Biochemist: The target is a group-specific protein from Bacillales, possibly just one domain of it: MFNFLKRKKLIKDNLKGMATLMYRDVSEDTWDKENLTKRNLDFSIESIRIIDMYVKRLMNTEKGIELLNNHFDNFVVRIGAYIGEVIKNNINQDIYWYEFDSVYVYSSALEEIHGSEKPYSLLYSKKRDIVILPLLETKHLLEGNSRYSNFLTYVEEMIKKNS

The starting design is a minibinder of 91 residues: MFGESKDPEFNKKLKEALKDVSEAIYDLIKSGGKKINQELADKILEIYLKLSKDDIEHMQGKIKEYFLHSKEKRKAMVKIFDVAKEKLAAQ

Modelled complex:
Amino acid sequence: MFNFLKRKKLIKDNLKGMATLMYRDVSEDTWDKENLTKRNLDFSIESIRIIDMYVKRLMNTEKGIELLNNHFDNFVVRIGAYIGEVIKNNINQDIYWYEFDSVYVYSSALEEIHGSEKPYSLLYSKKRDIVILPLLETKHLLEGNSRYSNFLTYVEEMIKKNS
Amino acid sequence: MFGESKDPEFNKKLKEALKDVSEAIYDLIKSGGKKINQELADKILEIYLKLSKDDIEHMQGKIKEYFLHSKEKRKAMVKIFDVAKEKLAAQ
Repeated sequence: MFNFLKRKKLIKDNLKGMATLMYRDVSEDTWDKENLTKRNLDFSIESIRIIDMYVKRLMNTEKGIELLNNHFDNFVVRIGAYIGEVIKNNINQDIYWYEFDSVYVYSSALEEIHGSEKPYSLLYSKKRDIVILPLLETKHLLEGNSRYSNFLTYVEEMIKKNS
Repeated sequence: MFGESKDPEFNKKLKEALKDVSEAIYDLIKSGGKKINQELADKILEIYLKLSKDDIEHMQGKIKEYFLHSKEKRKAMVKIFDVAKEKLAAQ
């Protein structure tokens, strides 16, 4: 099959807006209103403790589990975008959001991951060929299928490993 | 779970933007991505000119989430928003 010459292009994405939905689009639950605020979710590493508490509350109640089941992809994207922004803000320059397919075609690092998973947008460093998958790991954490014990542990490891 | 913004004017603009974007994305996808909808880009530019930077980020998040389950529609949306962004920068 002929591969028509197309320029390989990284296609940037921007998930900051989705990340802010964590405090802009909040339920009527009293805990949610008091804790999922712009003041508390300030994109610091420490703020990830609030994400961990929130998810624990969702997973430990019938109502929370029902919400997760009904809106699973929304939770993955919102939480994944938020923790991804925290990771991005704490790694040196040259890491950005990109569309999955644009990195998959461009980078050997992503080829090694062999994702059969959903092709979520991801964080990539072109200069260092580093791939970080906050949305996929959020999916695994919400499913109980992550090797990380919680979101904070994951975020700290991603920052440490890739700083 | 999914609340509305406290700003009724933001909610009205979001609803209008989602309606316009949904209609134009269909046409863009039907053309195979060959024709950028300049009229939609102009409408989005008009909305952006009336919003703060924070509100633009908020609106982008809501629109992106609305098309969460369709990569093709999100790609079409990015093309339209890129044109609107270029027009905004040329102001």

Where do they meet?

Structural biologist: Along a mostly helical site with many charges. The binder's third helix lies against target Met18, Leu21 and Arg24, its N-terminus reaches target Phe75 and Arg78, and its fourth helix pairs with target Asp101. All the structures and binding changes here are predictions, not measurements.

Biochemist: With the starting design as the baseline, does E57L compromise predicted binding?

Structural biologist: No, it's an improvement, and it becomes the baseline. On the binder's third helix, Glu57 only grazes target Lys16 and Gly17, whereas leucine rests against both and against Thr20. A nonpolar side chain probably suits the helix surface that the glycine leaves exposed.

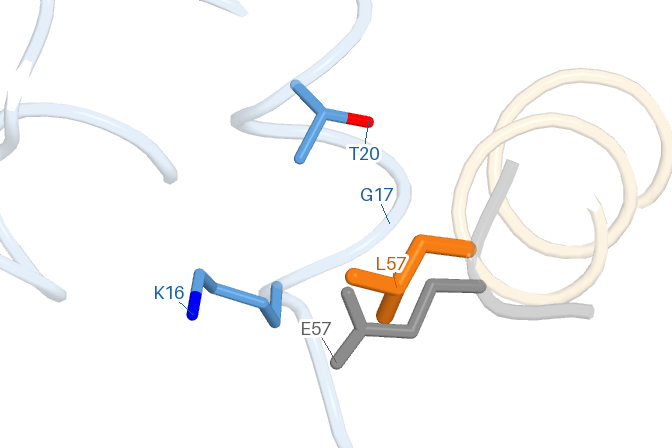
E57L beside target Lys16, Gly17 and Thr20, with the old side chain gray, the new one orange and target residues blue. Only one of the repeated predictions is pictured each time, with dashes for its possible hydrogen bonds; a bond that most other predictions lack is treated as absent in the text.

Biochemist: Is binding predicted to be tighter or looser after L68F with H69R?

Structural biologist: Neither, really, so the baseline stays. In this binder loop, Leu68 touches target Asp73, Asn74 and Val77; phenylalanine keeps Val77 and trades the others for Tyr120 and Leu135. Binder His69's contact with target Asp73 becomes a salt bridge with arginine. Gains and losses may cancel.

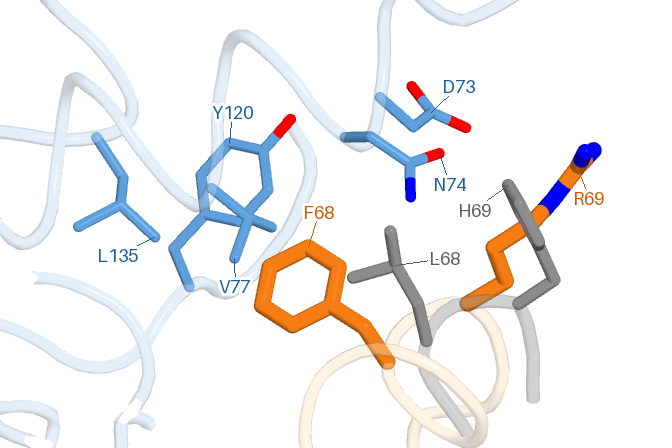
L68F and H69R with target Asp73, Asn74, Val77, Tyr120 and Leu135.

Biochemist: Where does the F2Y variant land relative to the baseline?

Structural biologist: Far below it in the predictions. Binder Phe2 nestles among target His71, Asn74, Phe75 and Arg78, and with tyrosine the binder cannot be placed reliably. The added hydroxyl may lack room or a hydrogen-bonding partner.

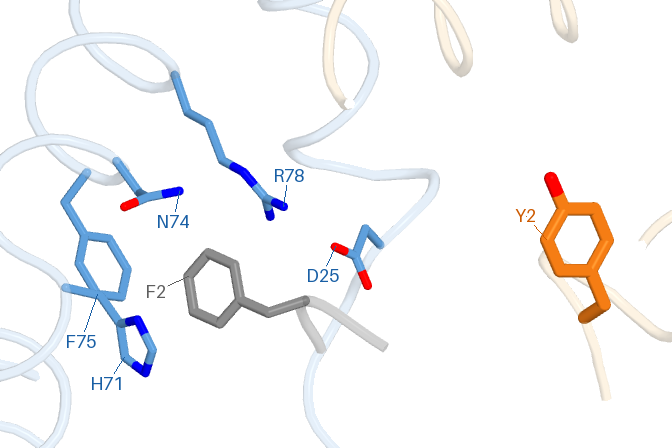
F2Y laid onto the earlier pose, with target His71, Asn74, Phe75 and Arg78.

Biochemist: Does K71W with K75R compromise modelled binding?

Structural biologist: Yes, severely. On the binder's fourth helix, Lys71 leans on target Pro119, while tryptophan merely brushes target Asp101. Binder Arg75 keeps the lysine's salt bridge to target Asp101 and adds one to Glu99. The tryptophan may fit poorly, but this pair doesn't separate the effects.

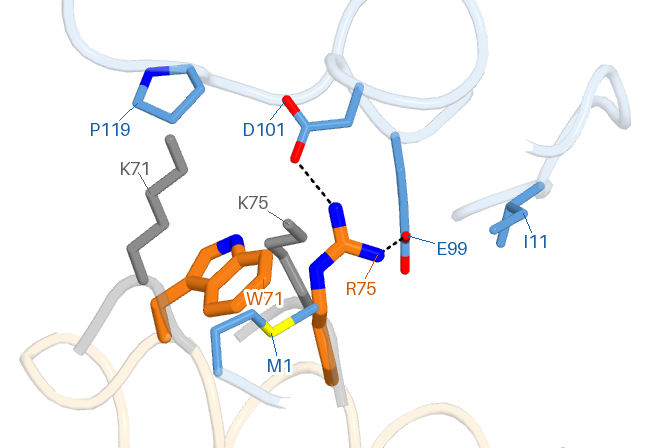
K71W and K75R with target Ile11, Glu99, Asp101 and Pro119.

Biochemist: Tighter or looser after D54E with V78R?

Structural biologist: Much looser, as computed. Binder Asp54 forms salt bridges with target Arg24 and Lys38, and binder Val78 sits against target Asp13 and Glu99. Neither replacement holds a lasting contact. The binder shifts, and its Phe2 loses target His71, Asn74 and Phe75. Either mutation could be responsible.

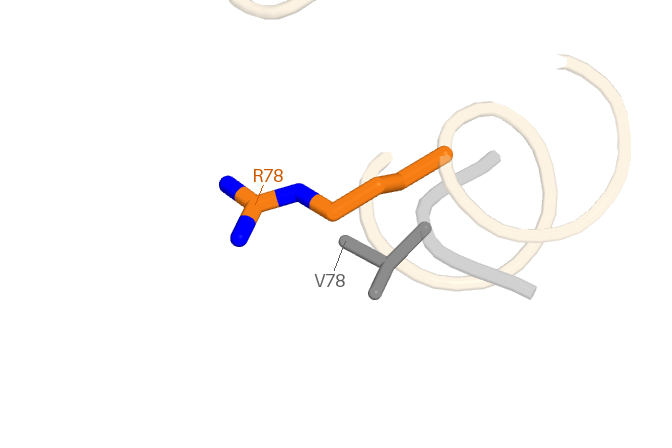
V78R, with the old binder laid onto the new pose and no target residue close enough to draw.

Biochemist: Where does M1Q land?

Structural biologist: Below the baseline in predicted binding. Binder Met1 skims target Asp25, Val26 and Ser27. Glutamine contacts target Ser27 and makes hydrogen bonds with Tyr54 and Arg78, though binder Glu65 loses touch with target Leu21. These contacts don't clearly explain the drop.

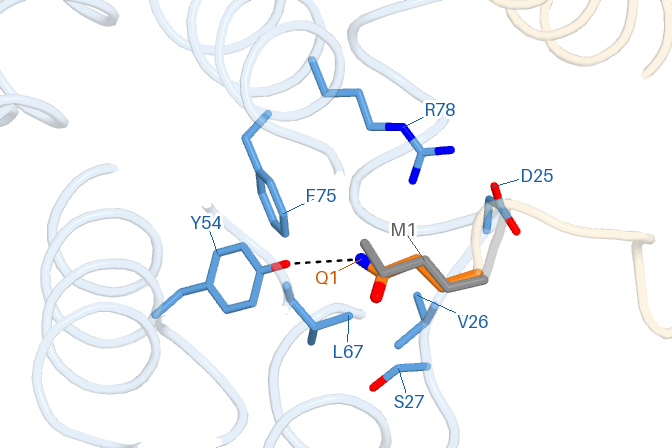
M1Q with target Asp25, Val26, Ser27, Tyr54 and Arg78.

Biochemist: Does L57Y with L68G compromise predicted binding?

Structural biologist: Yes, greatly. Binder Leu57 covers target Lys16, Gly17 and Thr20, and binder Leu68 covers target Asp73, Asn74 and Val77. With both replaced, no dependable arrangement emerges. Tyrosine might crowd the first patch, or glycine might leave the second bare.

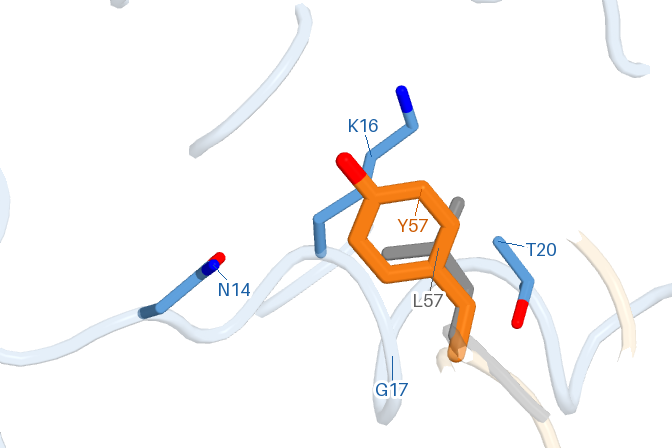
L57Y with target Asn14, Lys16, Gly17 and Thr20.

Biochemist: Tighter or looser after E65N?

Structural biologist: Far looser, by prediction. Glu65, on the binder's third helix, forms a salt bridge with target Arg78, hydrogen-bonds to Asn74 and lies against Met18 and Leu21. Asparagine retains only Met18, suggesting that this position needs glutamate's reach, its charge, or both.

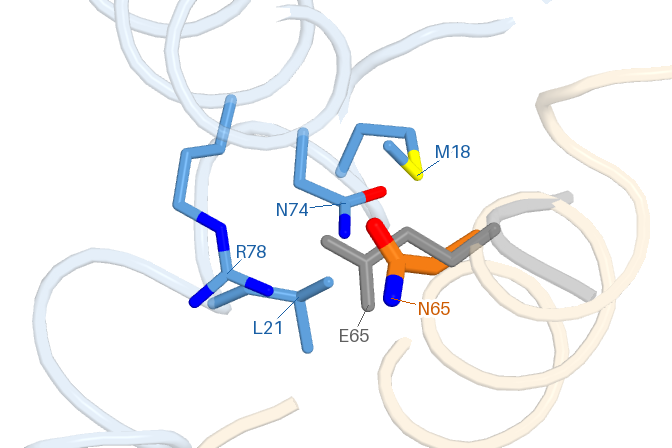
E65N with target Met18, Leu21, Asn74 and Arg78.

Biochemist: Where does L68K fall against the baseline?

Structural biologist: Its computed binding is far below. Binder Leu68 rests on target Asp73, Asn74 and Val77, but the lysine variant has no convincing placement. Despite the nearby aspartate, this patch seems to prefer a hydrophobic partner, consistent with the earlier tolerance of phenylalanine.

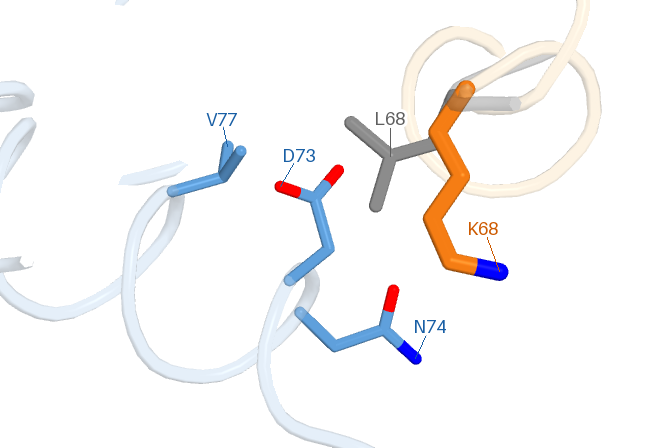
L68K with target Asp73, Asn74 and Val77.

Biochemist: Is H58R expected to compromise binding?

Structural biologist: Yes, by a wide margin. His58, on the binder's third helix, lies against target Arg24. Arginine keeps that contact and adds a salt bridge to target Asp25, so the contacts alone don't explain it. Placing a positive charge beside target Arg24 may be costly.

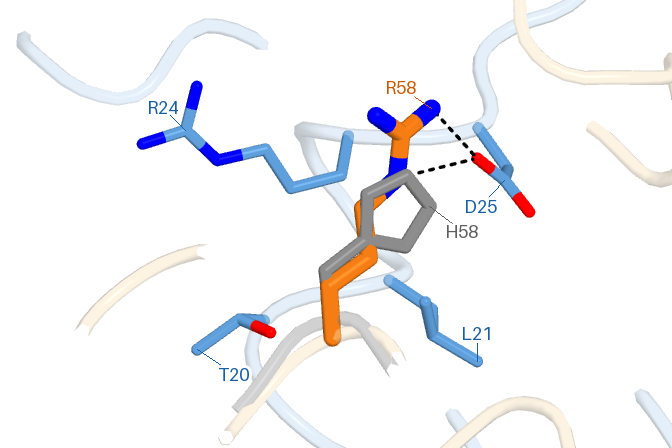
H58R with target Thr20, Leu21, Arg24 and Asp25.

Biochemist: Tighter or looser after R74K?

Structural biologist: The prediction is much looser. Arg74, on the binder's fourth helix, makes only glancing contact with target Pro119, yet lysine leaves the binder's placement uncertain. The charge is unchanged, and so light a contact doesn't account for the loss.

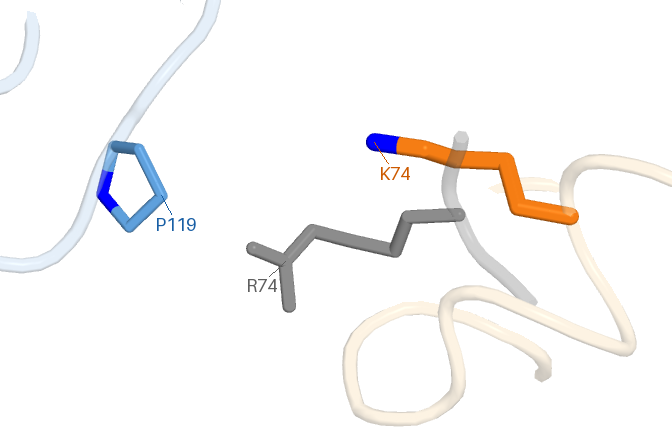
R74K with target Pro119.

Biochemist: Where does K64G land?

Structural biologist: Far above the baseline in predicted binding, so it is carried forward with E57L. Lys64, on the binder's third helix, has a salt bridge with target Asp13, while glycine just grazes target Met18. Binder Arg74 now takes over that bridge, and binder Lys75 settles against target Glu99. Removing the side chain may let the fourth helix engage better.

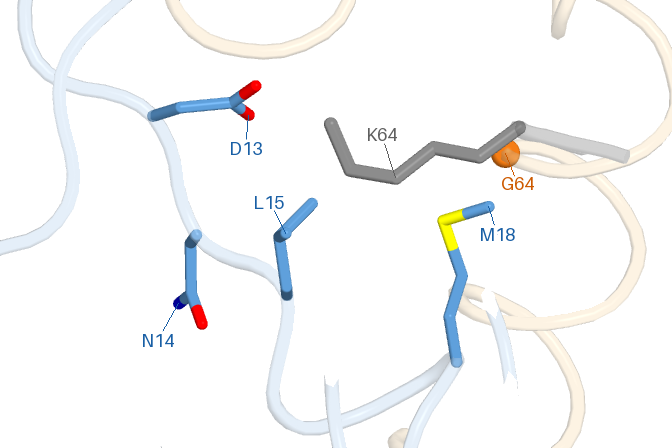
K64G with target Asp13, Asn14, Leu15 and Met18.

Biochemist: Does D54E with G61N compromise modelled binding?

Structural biologist: Yes, heavily, and no trustworthy complex emerges. In the baseline, binder Asp54 pairs with target Lys38, and binder Gly61 lightly meets target Gly17, Met18 and Leu21. Asparagine may not fit there, but D54E also appears in an earlier losing pair, and neither is tested alone.

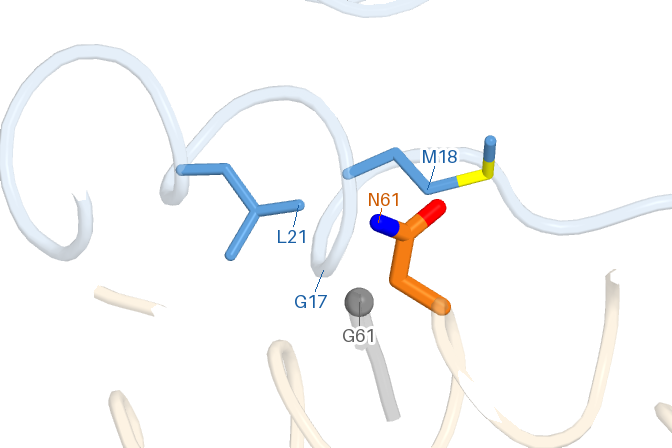
G61N laid onto the earlier pose, with target Gly17, Met18 and Leu21.

Biochemist: Tighter or looser after K71Y?

Structural biologist: Looser, as modelled. Binder Lys71 has a salt bridge with target Asp101. Tyrosine instead hydrogen-bonds to target Glu99 and Asp101 and leans on Pro119. Those neutral contacts apparently don't make up for the lysine at this acidic loop.

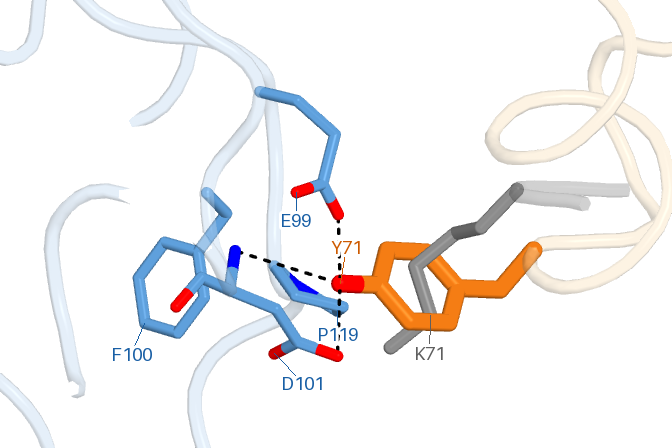
K71Y with target Glu99, Phe100, Asp101 and Pro119.

Biochemist: Where does K13L stand relative to the baseline?

Structural biologist: On par in the predictions, and it isn't kept. Neither lysine nor leucine at this position on the binder's first helix holds a contact with the target. Binder Met1 gains backbone hydrogen bonds with target Ser27 and Asp32, without evident benefit.

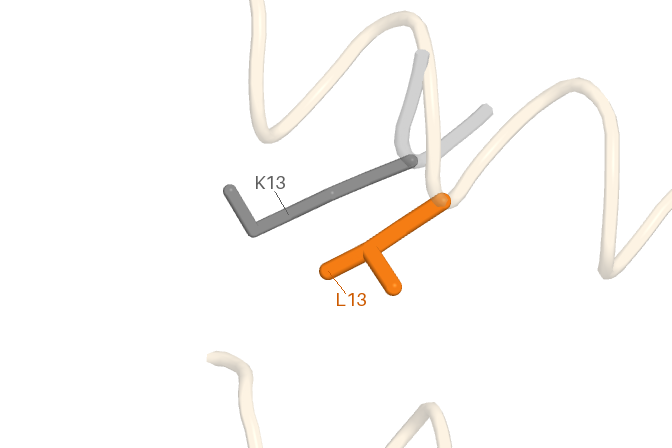
K13L, with no target residue close enough to draw.

Biochemist: Does K75R with K85E compromise predicted binding?

Structural biologist: No, it improves it, and both fourth-helix mutations join the baseline. Binder Arg75 preserves the lysine's salt bridge with target Glu99 and also reaches target Ile11. Binder position 85 has no stable target contact before or after. The arginine offers the more visible explanation, but neither mutation is isolated.

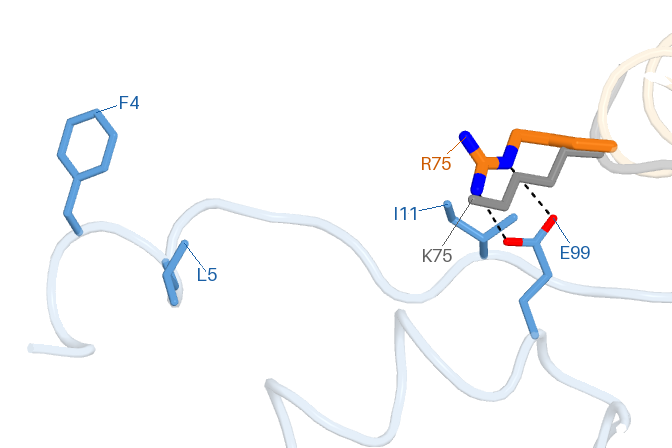
K75R with target Phe4, Leu5, Ile11 and Glu99.

Biochemist: Tighter or looser after H58Q?

Structural biologist: Neither, by prediction, so histidine stays. Like binder His58, glutamine touches and hydrogen-bonds to target Arg24, and it adds contacts with target Thr20 and Leu21. Elsewhere, binder Asp7 and Phe10 engage target Arg24, while the binder's N-terminus loses contacts with target Asp25 and Ser27. It looks like an even trade.

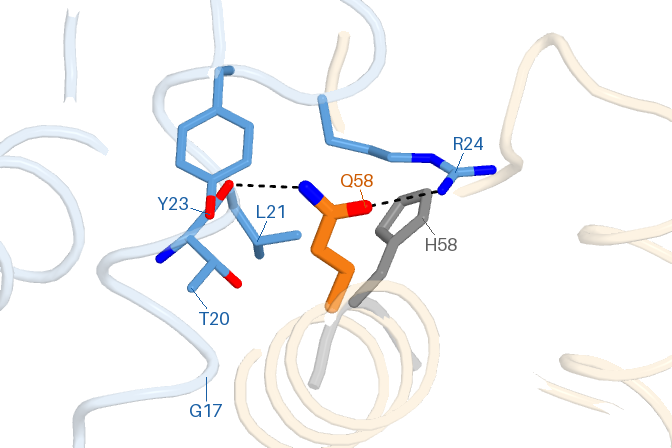
H58Q with target Thr20, Leu21, Tyr23 and Arg24.

Biochemist: Where does K6L with K71R land?

Structural biologist: Below the baseline in computed binding. Leucine gives up the salt bridge from Lys6, in the binder's opening loop, to target Glu28. Binder Arg71 keeps the bridge to target Asp101 but rests on Pro119 instead of Glu99. The binder's N-terminal contacts also rearrange, and the cost can't be assigned to one mutation.

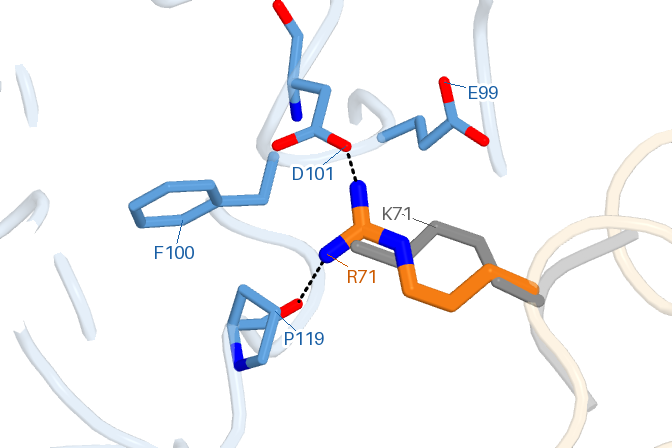
K71R with target Glu99, Phe100, Asp101 and Pro119.

Biochemist: Which design is best overall?

Structural biologist: The one carrying E57L, K64G, K75R and K85E. It is predicted to bind far better than the start, with a confidently modelled interface. Its sequence is: MFGESKDPEFNKKLKEALKDVSEAIYDLIKSGGKKINQELADKILEIYLKLSKDDILHMQGKIGEYFLHSKEKRRAMVKIFDVAEEKLAAQ

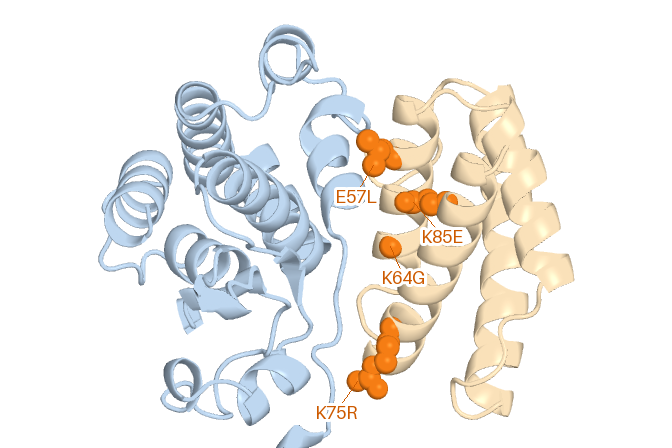
The final complex, with the target pale blue, the binder pale orange and side chains that differ from the start as orange spheres.

Biochemist: So what does this target want from a binder?

Structural biologist: The predictions favor hydrophobic side chains at three places: binder Phe2 beside target Phe75, binder Leu57 over target Gly17, and binder Leu68, or perhaps phenylalanine, on target Val77. Along the binder's third helix, they favor Glu65 reaching target Asn74 and Arg78, histidine or glutamine at 58 against target Arg24, and glycine over lysine at 64. On its fourth helix, they favor positive charges, with Lys71, Arg74 and Arg75 facing target Asp101, Asp13 and Glu99, respectively.

They argue against glutamine at binder position 1, arginine at 58, asparagine at 65, lysine at 68 and tyrosine at 71. Binder Lys6, Asp54, Gly61 and Val78 seem safest left alone, though that evidence comes only from paired mutations. Even conservative swaps need care, since F2Y and R74K each bring a large loss in predicted binding.